# Shaping a nanobody against a BrnT toxin

A phenylalanine juts from a helix of this bacterial BrnT family toxin, offering its aromatic ring to a binder. Nearby lie a second phenylalanine, several charged side chains and the edge of a β-strand. Our binder is a 125-residue nanobody. Every structure and every effect on binding here is computed, judged from how a model rates the predicted interface, and none is measured.

Target sequence: MVYKGRQITFEEACSTFFDDYAVTIEDIGHYDEQRLLTTGMSKDFRLLTVVWVESNDTFRLITAFEPTKDQQRRYEYAKRNS

Starting nanobody: QVQLQESGGGLVQAGGSLRLSCAASGHTDNLRIMGWFRQAPGKEREFVGAIFISDGSPSYADSVKDRFTISRDNAKNTVYLEMNNLKPEDTAVYYCAAIKALERTGRSVTVKIYWGQGTQVTVSS

A model of the two together, with the target as the first chain:
């Protein structure tokens, strides 16, 4: 996956979960599994939205991409009011 | 299966230093991230820092980034946490964690987090 001319690696996507300000919401519209969206700052200092599913003691990273404007605003609001 | 063994915890006075070690053994193929979390009594477990195996780059929680350093042994099975200028609020059980990539299904990747048993760090004033 490429974002701003640079590939988003599995490791960079995982790094968003270490951001204390990361925001996670349910991805409505995927009825065959309950997908989650996490928006957080990556280790490479860019904001990413990561799509994932939790299962027992593992989780599956599906994709990552540039946050929408709404996702970015939600992250910035949560960080300011933490 | 991955086993993580922490060592180096103990009692130290405020302003002091400690070095924690985490040795990984077992099926250590496809470990991608190794790091440290901590949990004080009555608090939620919190991120401390991690090292990314592919490029050796570190990441730190804001509360520790000027005082703690995470590094990796050249053998790549041991990760260290050097803690300097310790404060009473750093008192916690420190857990080593590792993220392993288990399998790939299409473009998605399934991962598992492994945890060590923890090592106590106590900082007295």
């Amino acid at each position: 996956m490429v974002y701003k001319g640079r590939q988003i690696t599995f490791e960079e996507a995982c790094s968003t979960f270490f951001d204390d300000y990361a925001v996670t919401i349910e991805d409505i519209g995927h009825y065959d599994e309950q997908r989650l969206l996490t928006t957080g700052m990556s280790k490479d200092f860019r904001l990413l939205t990561v799509v994932w599913v939790e299962s027992n003691d593992t989780f599956r990273l599906i994709t990552a991409f540039e946050p929408t404007k709404d996702q970015q605003r939600r992250y910035e609001y949560a960080k300011r009011n933490s | 299966q991955v086993q993580l063994q922490e060592s180096g915890g103990g009692l130290v006075q405020a302003g002091g230093s400690l070095r924690l070690s985490c040795a990984a053994s077992g099926h250590t193929d496809n470990l991608r991230i190794m790091g440290w979390f901590r949990q004080a009594p009555g608090k939620e477990r919190e991120f401390v820092g991690a090292i990314f195996i592919s490029d050796g780059s570190p990441s730190y929680a804001d509360s520790v980034k000027d005082r703690f350093t995470i590094s990796r042994d050249n053998a790549k099975n041991t990760v260290y946490l050097e803690m300097n200028n310790l404060k009473p609020e750093d008192t916690a059980v420190y857990y080593c964690a590792a993220i392993k990539a288990l399998e790939r299904t299409g473009r998605s990747v399934t991962v598992k987090i492994y945890w060590g048993q923890g090592t106590q760090v106590t900082v007295s004033s």

Numbering runs sequentially along each chain, without an antibody numbering scheme. At the start, binder I33, F37, F47, A50, F52 and I99 surround that helical ring, target F18, while CDR3 pairs its backbone with target F59 and L61. Substitutions are always in the binder, and each mutant is made from and compared with the baseline, the best design so far.

## 1. A50F

What happens if CDR2's small A50 becomes a phenylalanine?

Prediction: The mutant scores below the baseline. A50 rests against target F18, whereas with F50 the model cannot place the nanobody confidently. A second ring might seem a natural partner, but this already crowded pocket probably lacks room for it.

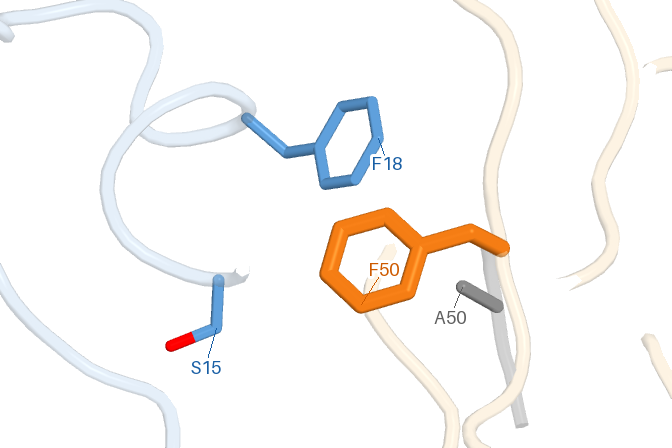
Binder A50F beside target S15 and F18, with the old side chain gray, the new one orange and target residues blue. The close-ups each come from a single predicted structure, whose polar contacts are dashed; the text goes by what most predictions agree on, which may be fewer bonds.

## 2. I33K

Can a lysine stand in for I33 in CDR1?

Prediction: I33K is predicted to weaken binding sharply. The isoleucine lies against target F18, and the mutant has no reliable docking arrangement. Lysine likely removes a branched hydrophobic surface while bringing a charge into a place where water is scarce.

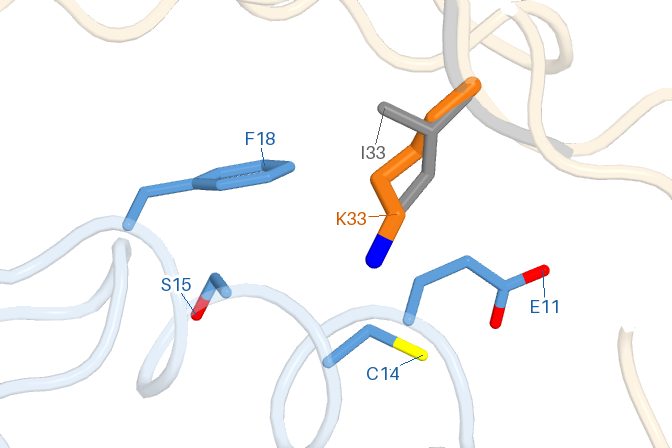
Binder I33K, laid onto the earlier design's pose, with target E11, C14, S15 and F18.

## 3. S57T

Does one extra methyl group matter at S57 in CDR2?

Prediction: The predicted effect is negative. Serine only grazes target K43, and threonine keeps no consistent contact with the toxin. Branching may disturb the loop, though so faint a contact explains little.

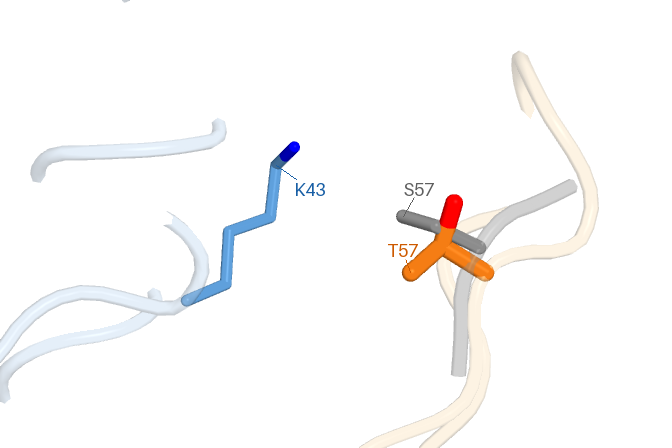
Binder S57T near target K43.

## 4. S108T and I113L

What about two conservative substitutions in CDR3, S108T and I113L?

Prediction: Together they underperform badly in silico. In the baseline, S108 leans on target R60 and I62, and I113 on target F59; the mutant's placement is uncertain. Altered branching could upset the fit along the strand, but this pair cannot tell us which substitution is responsible.

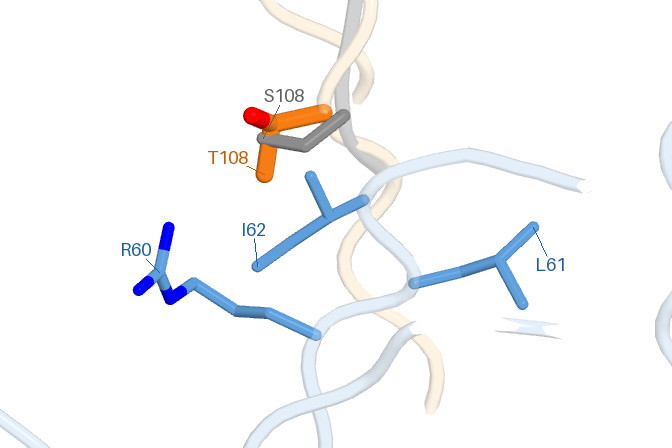
Binder S108T with target R60, L61 and I62.

## 5. A50D and I113L

Suppose I113L comes instead with A50D in CDR2?

Prediction: The mutant scores level with the baseline and is not kept. D50 still touches target F18 and adds a salt bridge to target K43, while L113 shifts from target F59 to F18. Position 50 can apparently hold a modest side chain whose charge has a partner. Leucine at 113 is tolerated here, which casts suspicion on S108T in the previous mutant without proving the case.

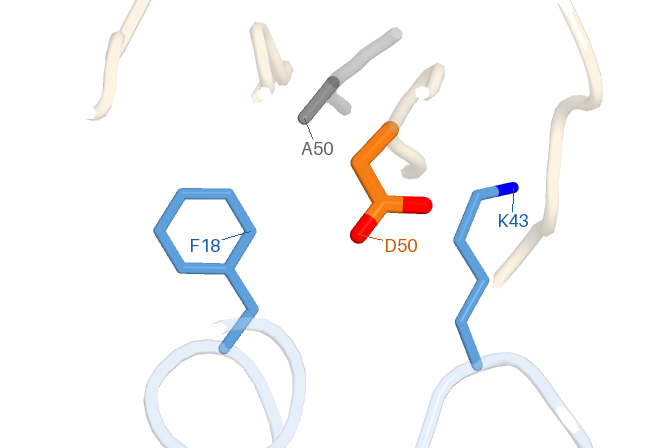
Binder A50D with target F18 and K43.

## 6. S108G

What if S108 in CDR3 loses its side chain altogether?

Prediction: S108G is predicted to strengthen binding and becomes the baseline. Glycine merely brushes target R60, L61 and I62, but other residues move in. Binder R107 gains a salt bridge to target E33 and a backbone hydrogen bond to target R60, and binder A101 reaches target F10. Glycine's small size and backbone freedom plausibly let the loop settle against the strand.

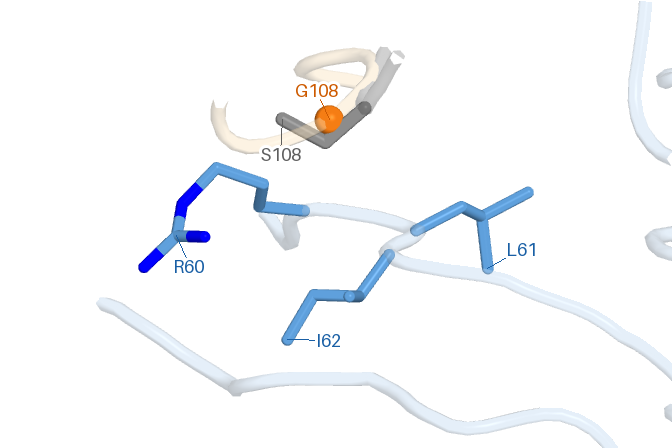
Binder S108G with target R60, L61 and I62.

## 7. V109I

How does the neighboring V109 respond to growing into isoleucine?

Prediction: Predicted binding is essentially unchanged, so the baseline stays. Both residues press on target F10 and share a backbone hydrogen bond with target L61, as suits two β-branched side chains comfortable in a strand. Elsewhere, the salt bridge from binder D55 to target K43 drops out.

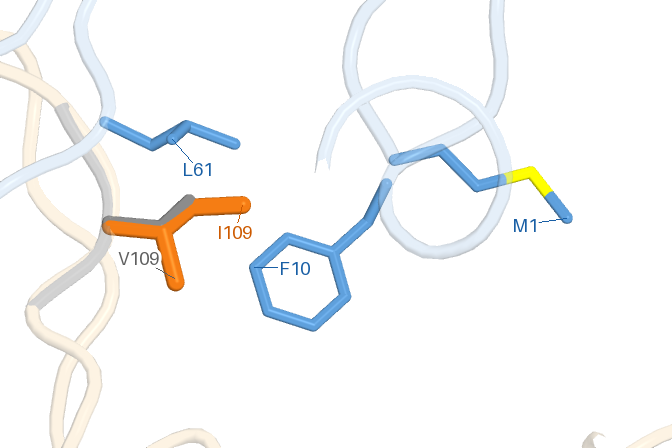
Binder V109I with target M1, F10 and L61.

## 8. R107L

What follows when CDR3's charged R107 becomes leucine?

Prediction: The mutant performs on a par with the baseline in silico and is set aside. Leucine gives up the salt bridge to target E33 but keeps the packing and backbone hydrogen bond with target R60. It also removes a positive charge from beside that arginine, so lost attraction and relieved repulsion may cancel.

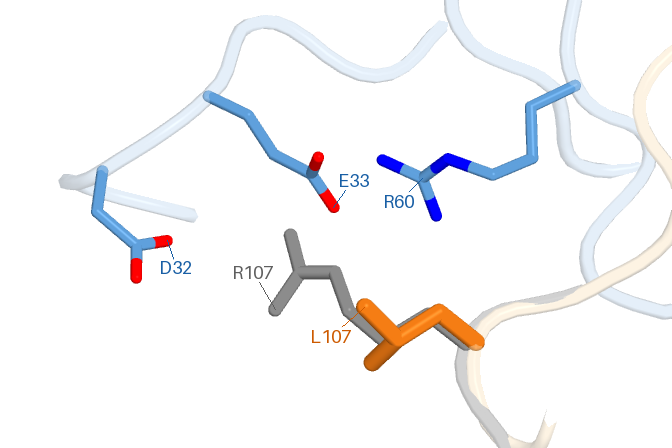
Binder R107L with target D32, E33 and R60.

## 9. L102Q

Can polar glutamine replace L102 in CDR3?

Prediction: L102Q scores below the baseline. Either side chain only skims target T58, so the contacts do not account for the loss. Perhaps leucine supports the loop's own fold.

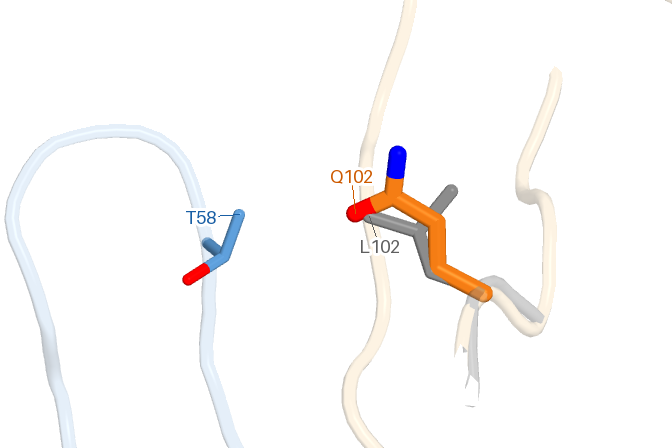
Binder L102Q near target T58.

## 10. K112H

How does histidine compare with K112 in CDR3?

Prediction: It underperforms in silico. Lysine forms a salt bridge with target D57 and lies against T58. Histidine touches both and hydrogen-bonds to the backbone of target D57, but the bridge is gone. A shorter, mostly neutral side chain seems a poorer match for this acidic loop.

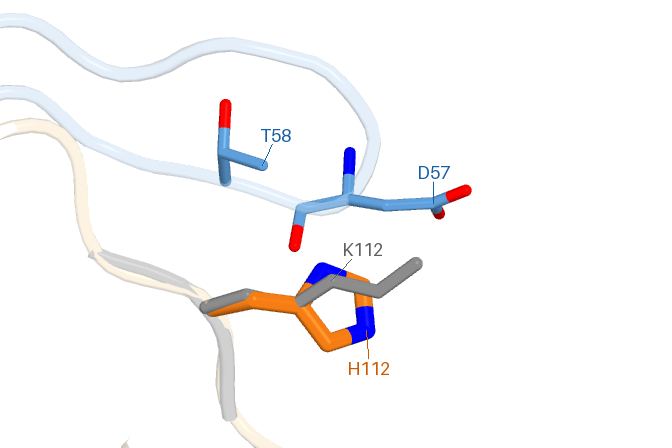
Binder K112H with target D57 and T58.

## 11. I33V and S54L

What comes of pairing I33V in CDR1 with S54L in CDR2?

Prediction: The predicted effect is neutral, and neither is retained. V33 keeps hold of target F18 but lets go of E11. L54 packs against target E11 and makes a backbone hydrogen bond to it, where serine hardly reached. These shifts may offset each other, and valine, unlike lysine, preserves the hydrophobic character of position 33.

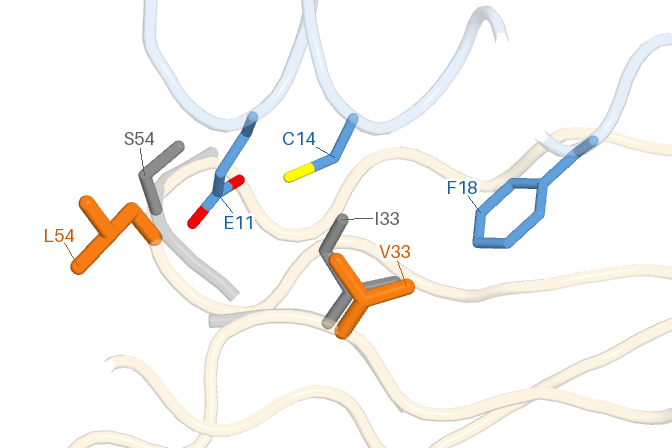
Binder I33V and S54L with target E11, C14 and F18.

## 12. R32L and F52Y

And if R32L in CDR1 accompanies F52Y in CDR2?

Prediction: The pair scores about the same as the baseline, which stands. L32 still meets target E11 but loses the salt bridge and the contact with target F10. Y52 keeps target E11 and K43 while leaving S15 and F18. Binder I33 and I99 now reach target C14, so repacking may compensate, though the separate effects are unknown.

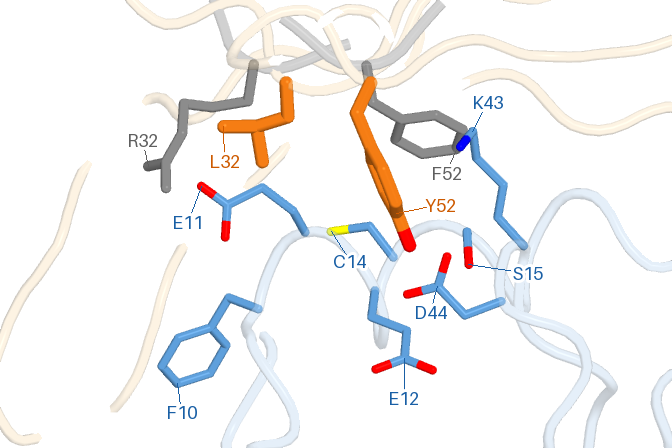
Binder F52Y and R32L with target F10, E11, E12, C14, S15, K43 and D44.

## 13. D55Y

What does a tyrosine do in place of D55 in CDR2?

Prediction: The predicted effect is strongly negative. Aspartate pairs with target K43, while tyrosine finds no lasting partner. The lost charge probably matters, but the V109I mutant lost this bridge at no evident cost, so tyrosine's bulk or its effect on the loop may contribute too.

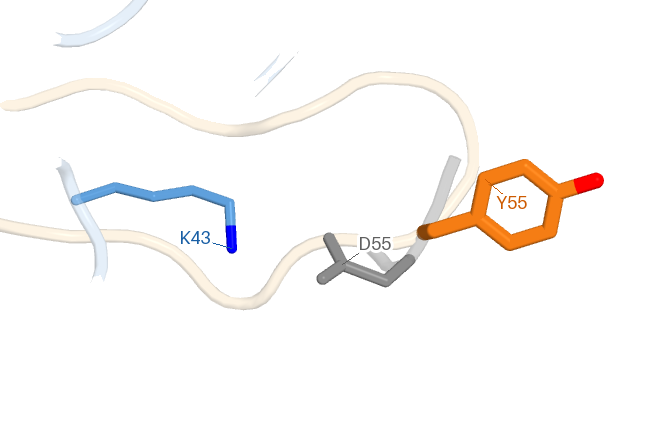
Binder D55Y near target K43.

## 14. L102N

How does asparagine fare at position 102 in CDR3?

Prediction: L102N scores far below the baseline. Leucine's faint touch on target T58 disappears, and binder T110 also loses contact with T58. Both amides tried here do worse than leucine, suggesting that a hydrophobic side chain helps hold CDR3 in shape.

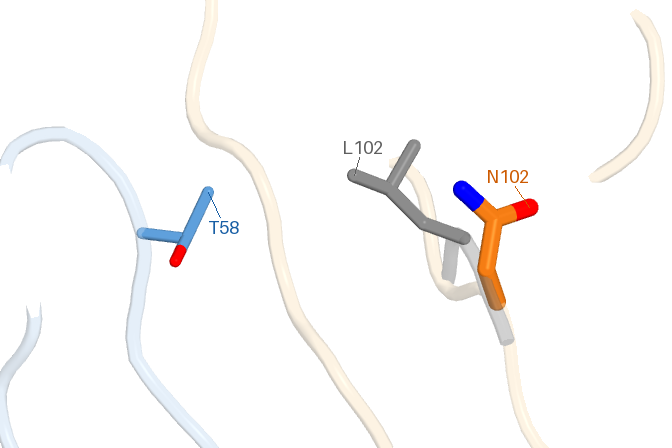
Binder L102N near target T58.

## 15. S59Q and V109I

What if S59Q in CDR2 is combined with V109I in CDR3?

Prediction: This mutant outperforms the baseline in silico, and both substitutions carry forward. Binder S59 had no stable contact, but the longer glutamine reaches target F18 and K43. I109 keeps valine's contacts with target F10 and L61. Since V109I alone was neutral, S59Q is the likelier source of the gain, although the two could cooperate.

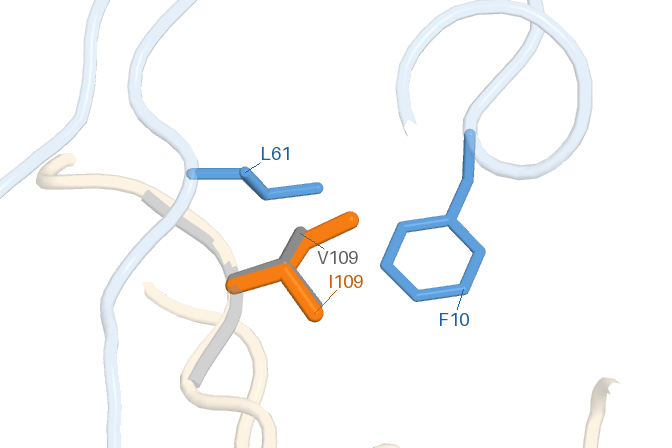
Binder V109I with target F10 and L61.

## 16. V111A

What happens when V111 in CDR3 is trimmed to alanine?

Prediction: V111A is predicted to strengthen binding and becomes the baseline. Alanine gives up target L61 but still touches F10 and F59 and keeps the backbone hydrogen bond with F59. Binder I99 now packs against both of those rings, and binder I33 regains target E11. The smaller side chain may let the surrounding surfaces close in.

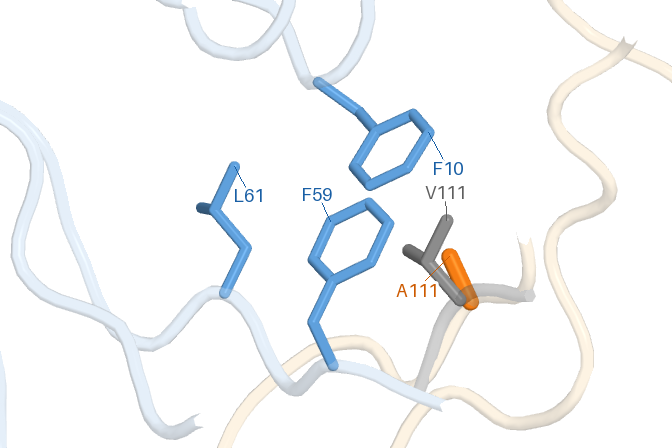
Binder V111A with target F10, F59 and L61.

## What this target wants

The best design carries S59Q, S108G, V109I and V111A. It scores far above the starting nanobody, and its predicted interface is confident.

Final nanobody: QVQLQESGGGLVQAGGSLRLSCAASGHTDNLRIMGWFRQAPGKEREFVGAIFISDGSPQYADSVKDRFTISRDNAKNTVYLEMNNLKPEDTAVYYCAAIKALERTGRGITAKIYWGQGTQVTVSS

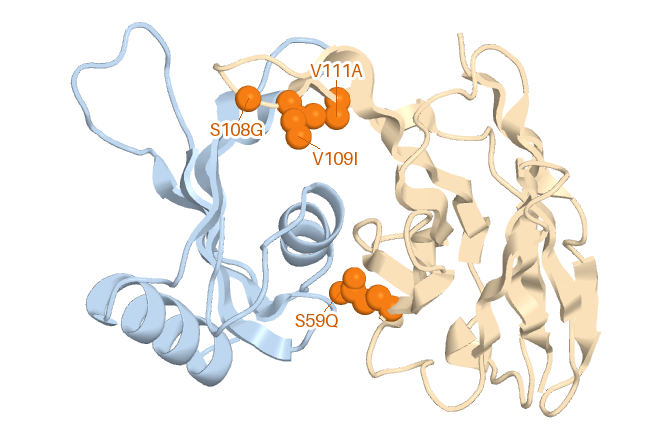
The whole final complex, with the target pale blue, the binder pale orange and side chains that differ from the start as orange spheres.

The predictions favor a snug, mostly hydrophobic pocket around target F18, built from binder I33, F37, F47, F52 and a small residue at 50, with Q59 extending it. They disfavor lysine at 33 and a bulky ring at 50.

Along the target strand, they favor backbone pairing from binder 109 and 111 to target L61 and F59. That goes with glycine at 108, valine or isoleucine at 109 and alanine at 111, while binder I99 covers target F10 and F59 and binder I113 lies against F59. Binder L102 is best left hydrophobic, despite its scant contact.

At the rim, the predictions favor binder D55 facing target K43, binder K112 facing target D57, and serine over threonine at binder 57. The salt bridges from binder R32 and R107 appear more dispensable. Across this site, the computed results reward a close fit and warn against judging a residue by its own contacts alone.